Researcher: How can a helical minibinder cover a site that mixes greasy side chains, scattered charges and a flexible tail, without burying polar groups unpaired? The target is a MoaD/ThiS family protein from Nesterenkonia.

Target: MGAVTVRLYAAAAEAAGTHQLSVELSSSPMALQQLLTELNETASVGRAPVADAGRVPSLERVCAQSSFLINGTRAPVSRGQVTIGDVVDVLPPFAGG

Starting binder: MDPYLRRLLARLVARVLRVARESGYSPEAQRRYARLFAADFVRKARRAGSERERAEYVRRWARDQLEAVILLMRAGDPEEILREAERFARR

Structure prediction before any mutation:
């Protein structure tokens, strides 16, 4: 199955440990909400635990407070859909402390 | 806040205001959004450790956050984006 590219910014990049992830789709089209669930699973499996004891929120928590673009167009989590080859930007709120 | 961080904040705020204006935000929305951005910058600058660590962290993080803000402002409806920013600022 093909994949989408997820680009991660600021707090999302910090939580995931990278600025970009590839997420293979279990189905296409896929609901954005489902993509975010699978993104969190992919990030958790594919990297070592954060060693810093500071408050680095999980990627899941950051995503819950973030906005999303699909191929440059803003998409609400409730209605967004992705297909193979899409690029998703994860944009955390600037005031999300 | 040290003079370097103050100057950096001023430059970032100017950029946010310019992008908001170009993206169709009303003058009030421009000011509100820039204010929220500046408050977040200051908050994060205070949480970093030593002065050196603070400056380095804020510089790197602020660049990423600014890019995210610019992408969002250009892609979305100004009033919706401002409401979301205000909602998250309270958390």

Modeller: The structures here are modelled, so every effect on binding is a prediction. Initially, binder Y33, L36, F37, D40, V69 and A85 surround F94 in the target's tail, while helix 3 crosses target Y9, A10 and L91.

Researcher: What does L36F/F88E do?

Modeller: It comes out behind in the prediction. Binder L36 rests against target F94, and F88 against target P93. The variant cannot be placed reliably, so crowding and lost hydrophobic contact are only possible causes.

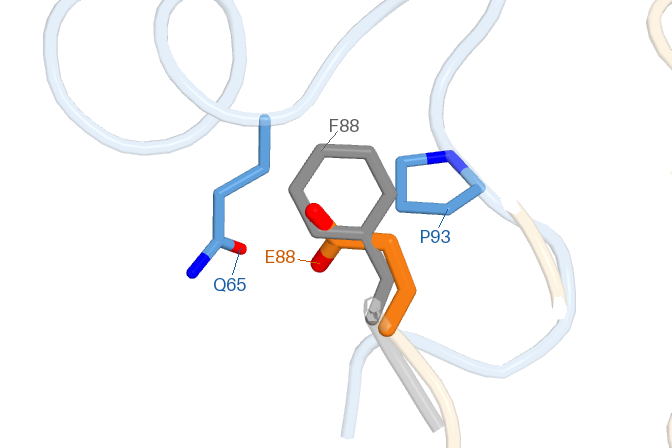
F88E on the earlier pose near target Q65 and P93, with the old side chain gray, the new orange and target residues blue. These views use one predicted model apiece and draw its polar contacts as dashes; the discussion ignores those that don't recur across predictions.

Researcher: And E67R, in helix 3?

Modeller: Predicted affinity is higher, making this the current lead. The glutamate has no lasting contact, whereas arginine grazes target Y9, perhaps suiting its aromatic ring. Binder A75 also gains a backbone hydrogen bond with target R74.

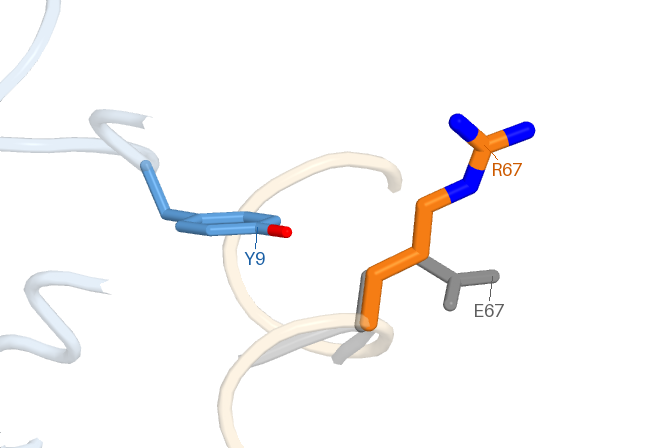
E67R beside target Y9.

Researcher: What about L71V/L72I, further along that helix?

Modeller: It is far less likely to bind, by the model. Valine retains target Y9 and L91, but position 72 loses target S67, and binder D64, Q65 and A68 each lose a contact. Beta-branched residues may fit this helix poorly.

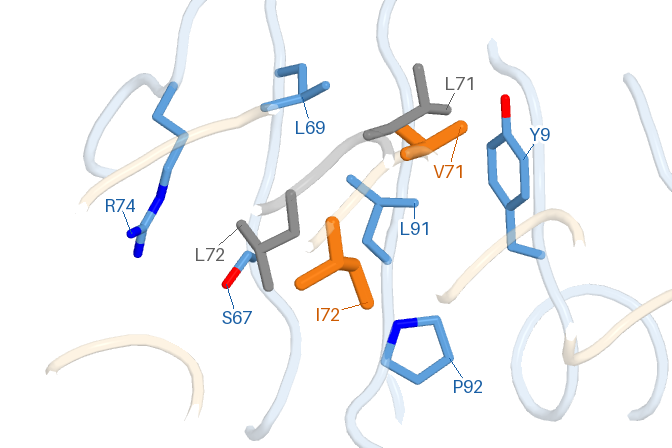
L71V/L72I near target Y9, S67 and L91.

Researcher: How does D64S/F88K fare?

Modeller: It comes out far ahead in the prediction and becomes the current lead. Serine keeps the hydrogen bond to target A10's backbone but drops the one to H19. Lysine still lies against target P93 and adds a bond to target Q65's backbone, plausibly suiting this partly polar edge. Binder K44 gains a salt bridge with target E14. The credit cannot be divided here.

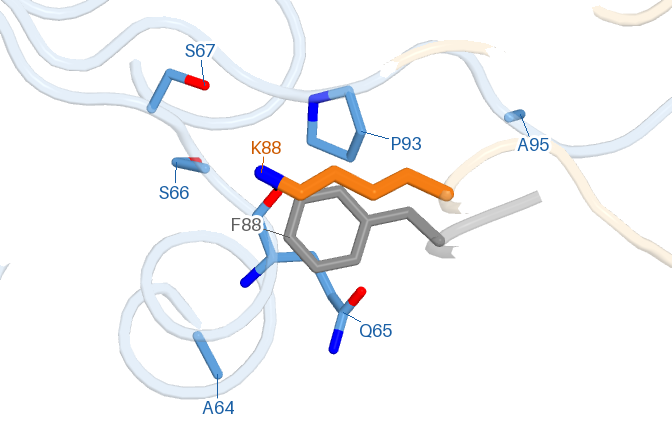
F88K near target Q65, S66 and P93.

Researcher: Then L36Q/A85G, in helices 2 and 4?

Modeller: Predicted affinity is much lower. Both original residues touch target F94; glutamine still does, but glycine does not. A more polar pocket or a floppier helix could be responsible.

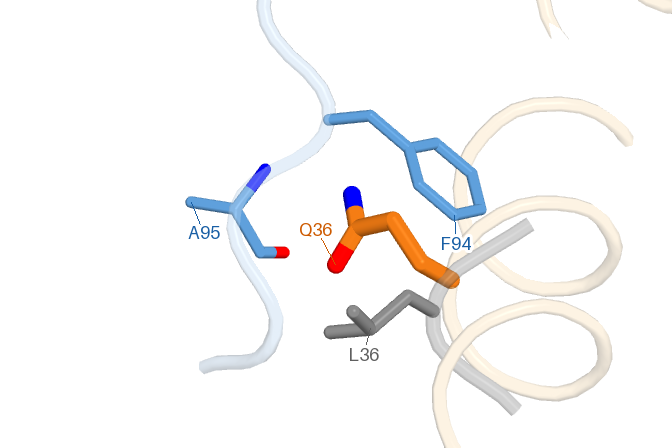
L36Q beside target F94 and A95.

Researcher: What happens with Q65E/L72F?

Modeller: The prediction puts it behind. Phenylalanine extends position 72's reach from target L91 to S67 and R74, but glutamate only brushes target A10, where glutamine sat snugly. Binder K44's salt bridge also disappears. A charge at 65 may be costly near nonpolar groups.

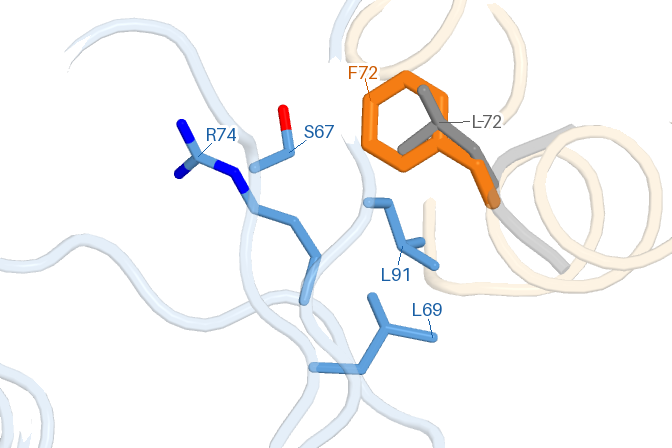
L72F near target S67, R74 and L91.

Researcher: And Q65W/A68L/K88S?

Modeller: By the model, binding is far less likely, and no dependable arrangement emerges. Larger residues may crowd target A10, Y9 and L91, which binder Q65 and A68 cover, while serine probably cannot match lysine's reach to target Q65.

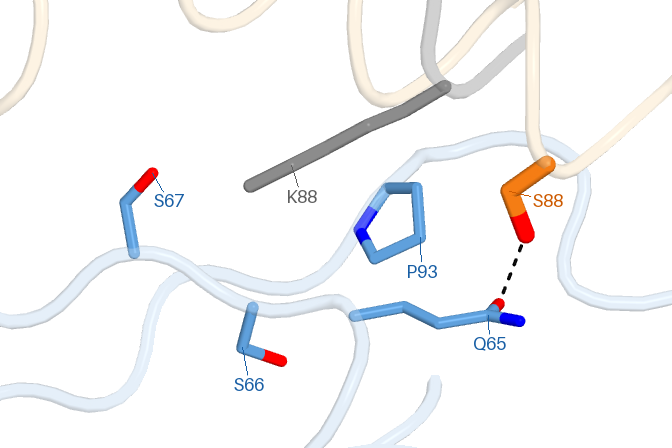
K88S near target Q65 and P93.

Researcher: What about K44R/A68Y?

Modeller: It falls far behind in the prediction. Arginine preserves the bridge to target E14. Tyrosine reaches beyond alanine's partners to bond with the backbone of target P92, P93 and F94, but the binder shifts, and its F37 and D40 leave F94. The ring seems to gain contacts by disrupting the pocket.

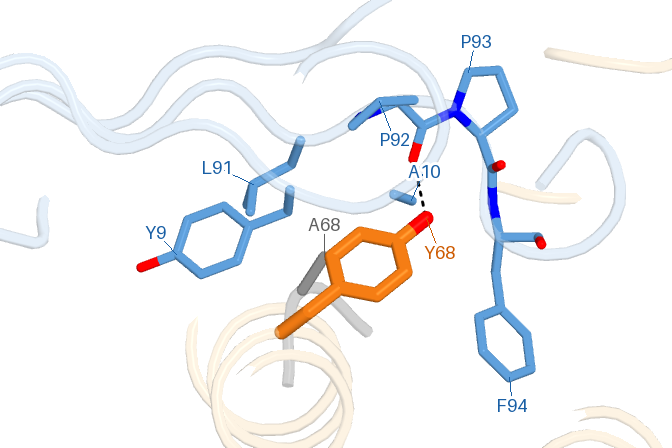
A68Y among target Y9, L91, P92 and F94.

Researcher: How about F37I/R43W/Y57R?

Modeller: Predicted affinity drops. Isoleucine still meets target F94, and tryptophan leans on target A95, which arginine only skims. Position 57 loses its hydrogen bond and packing with target E14, a plausible cause despite arginine's complementary charge.

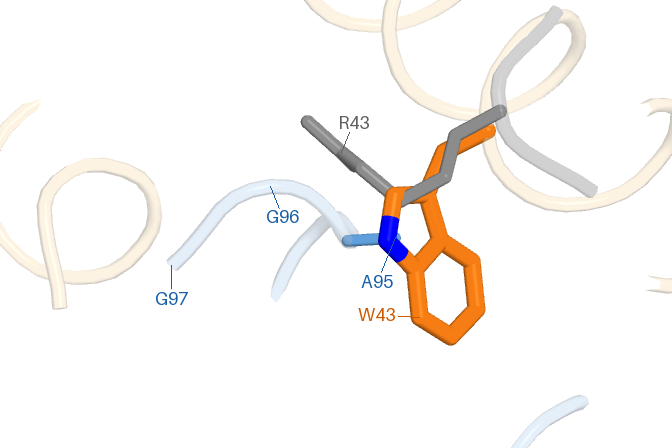
R43W beside target A95, G96 and G97.

Researcher: And R43L/L72Y/A75P?

Modeller: This is much less likely to bind, by the model, with no trustworthy placement. Binder R43 skims the target's tail, L72 meets target L91, and A75 meets target L69. Proline could distort helix 3, though it isn't tested alone.

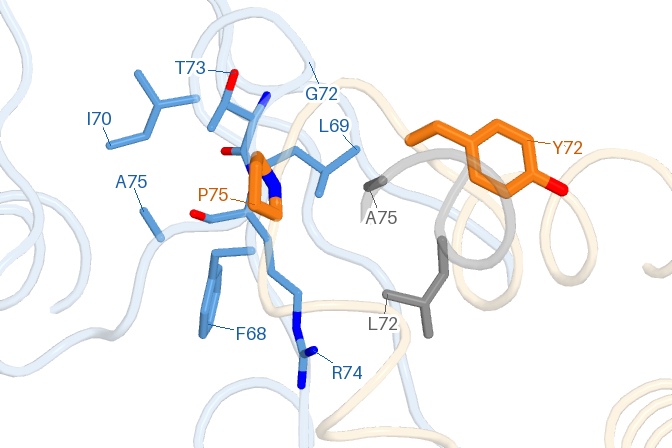
L72Y/A75P on the earlier pose near target L69 and R74.

Researcher: What does R54F do in helix 3?

Modeller: Predicted affinity is far lower. Neither residue holds any contact with the target, yet binder K44 and Y57 both lose their bonds to target E14. The contacts don't explain how that effect travels.

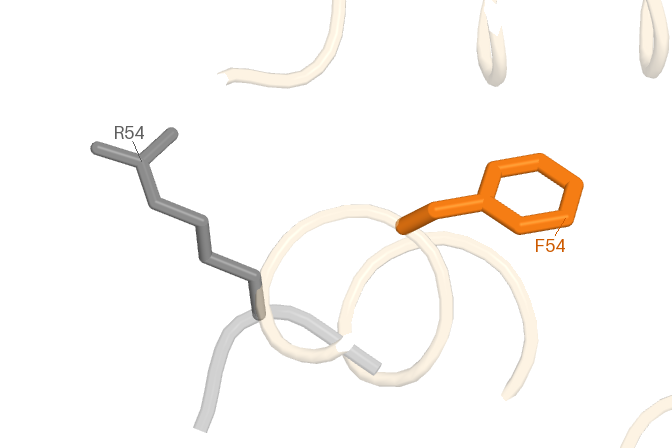
R54F, with the old binder laid onto the new pose and no target residue close enough to draw.

Researcher: What of R43L/Q65A/A68Y?

Modeller: The prediction leaves it far behind, without a reliable binding arrangement. Binder R43 and Q65 give up polar groups near target A95 and A10. Trimming Q65 does not rescue the variant, perhaps because tyrosine still crowds the patch at target Y9 and L91.

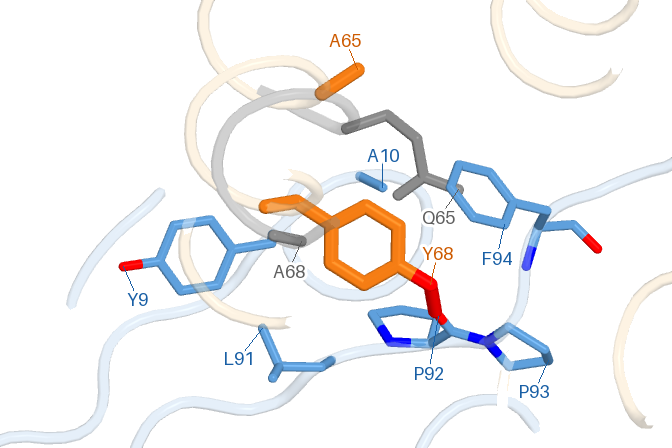
A68Y/Q65A near target Y9, A10, L91 and F94.

Researcher: And R18E/R83A/A85Q?

Modeller: It is more likely to bind, by the model, and becomes the current lead. Binder positions 18 and 83 stay off the target. Position 85 trades contact with target F94 for a hydrogen bond to target S67. That bond may help, but so might the reduced positive charge.

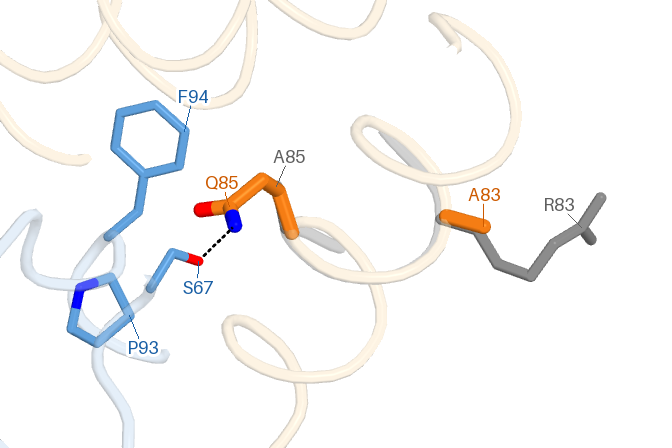
A85Q/R83A, with target S67, P93 and F94.

Researcher: How does F37V/R43S compare?

Modeller: Its predicted affinity is much lower. Valine still touches target F94 but probably fills the pocket less well. Binder R43 bonds to target A95's backbone in the current lead, whereas serine merely brushes target G97.

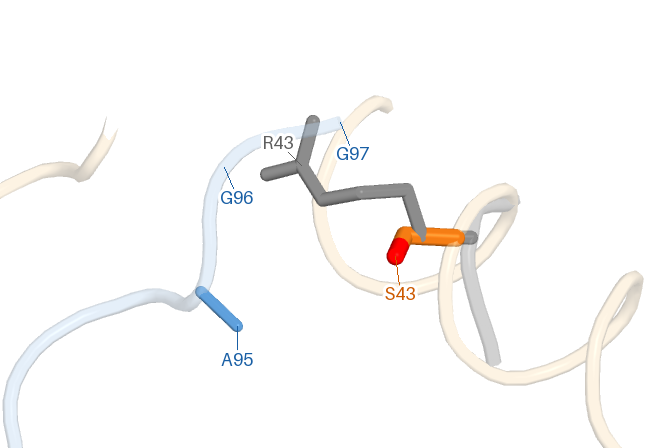
R43S beside target A95 and G97.

Researcher: What about the reversion S64D?

Modeller: It comes out behind in the prediction. Aspartate keeps the bond to target A10 and adds contacts with Y9 and H19, but binder D40 and R43 lose their bonds to target A95. This single substitution favors serine, perhaps because a small neutral group seats the binder better.

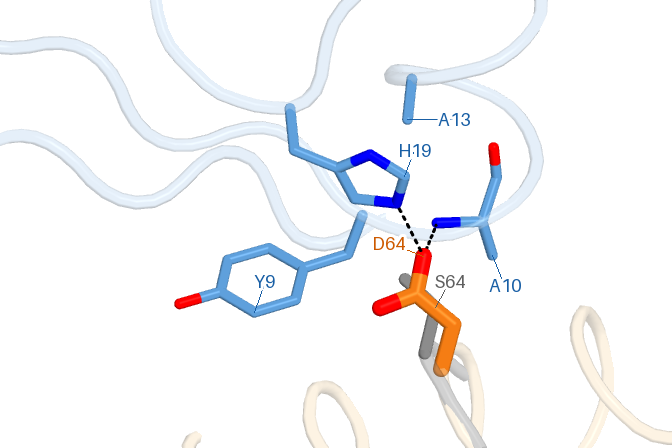
S64D near target Y9, A10 and H19.

Researcher: And R35G, in helix 2?

Modeller: Predicted affinity is about the same, so the current lead stays. Neither residue engages the target, and binder R43's lost packing against target A95 has little apparent cost.

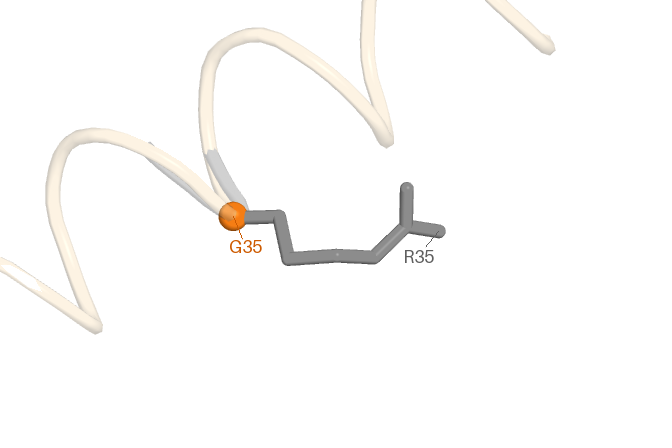
R35G, with no target residue close enough to draw.

Researcher: What does E56A do in helix 3?

Modeller: It comes out level in the prediction and is not kept. Both side chains are clear of the target, which probably explains the tolerance.

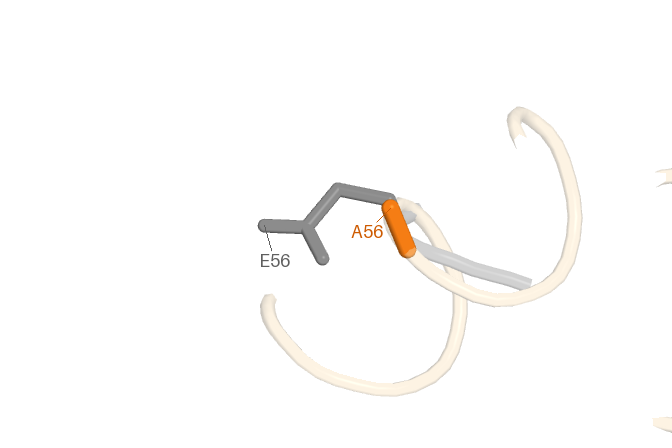
E56A, with no target residue within drawing range.

Researcher: And L72H?

Modeller: It is about as likely to bind, by the model, and the current lead stands. Histidine keeps target L91 but loses S67 and R74. Binder E84 and E80 pick up those partners, possibly compensating.

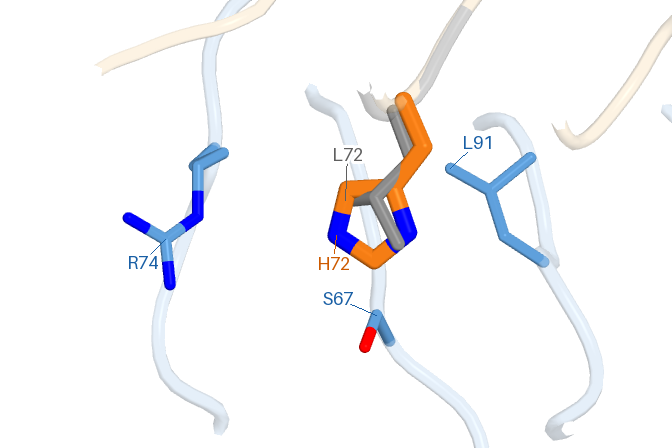
L72H near target S67, R74 and L91.

Researcher: How about R43Q?

Modeller: Predicted affinity is essentially unchanged, so it is not adopted. Glutamine loses the bond to target A95, while binder E80 gains a bridge to target R74. Arginine thus seems dispensable, which casts suspicion on F37V in F37V/R43S without proving it responsible.

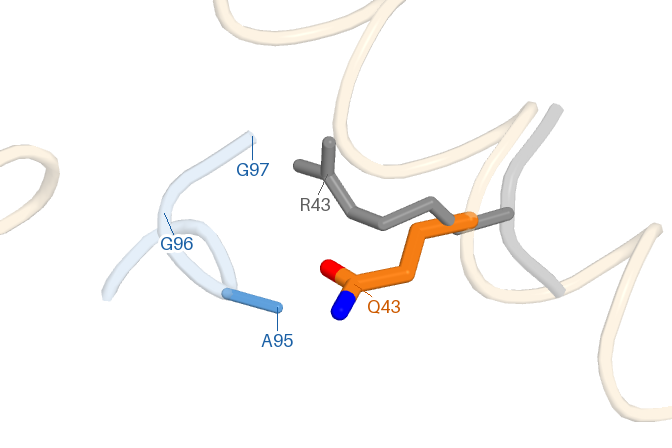
R43Q beside target A95 and G96.

Researcher: Which design is best overall?

Modeller: The one carrying R18E/D64S/E67R/R83A/A85Q/F88K. It comes out far ahead of the start in the prediction, with a confidently modelled interface.

Final binder: MDPYLRRLLARLVARVLEVARESGYSPEAQRRYARLFAADFVRKARRAGSERERAEYVRRWARSQLRAVILLMRAGDPEEILAEQERKARR

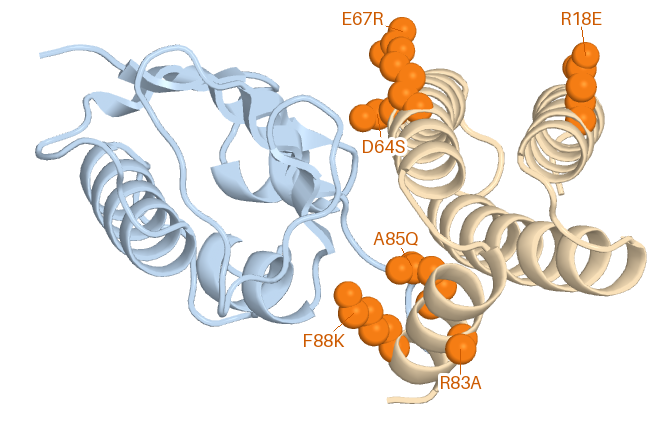
The final complex, with the target pale blue, the binder pale orange and side chains that differ from the start as orange spheres.

Researcher: What does this target want from a binder?

Modeller: The predictions favor a mostly hydrophobic pocket around target F94, built from binder Y33, L36, F37 and V69, with D40 bonding to target A95's backbone. Over target Y9 and L91, they favor small A68 beside leucines 71 and 72, though histidine is tolerated at 72.

Around that core, they favor polar partners from the binder: neutral S64 and Q65 at target A10, R67 at Y9, K44 and Y57 at E14, E84 at R74, Q85 at S67, and K88 at the backbone of target Q65 and S66.

They disfavor aspartate at binder 64 and phenylalanine at 54. Bulk at 68, smaller residues at 37, beta-branching at 71 and 72, and proline at 75 also look risky, though these appear only in combinations. Extra contacts are a poor trade, by the model, when they loosen the hold on the target's tail.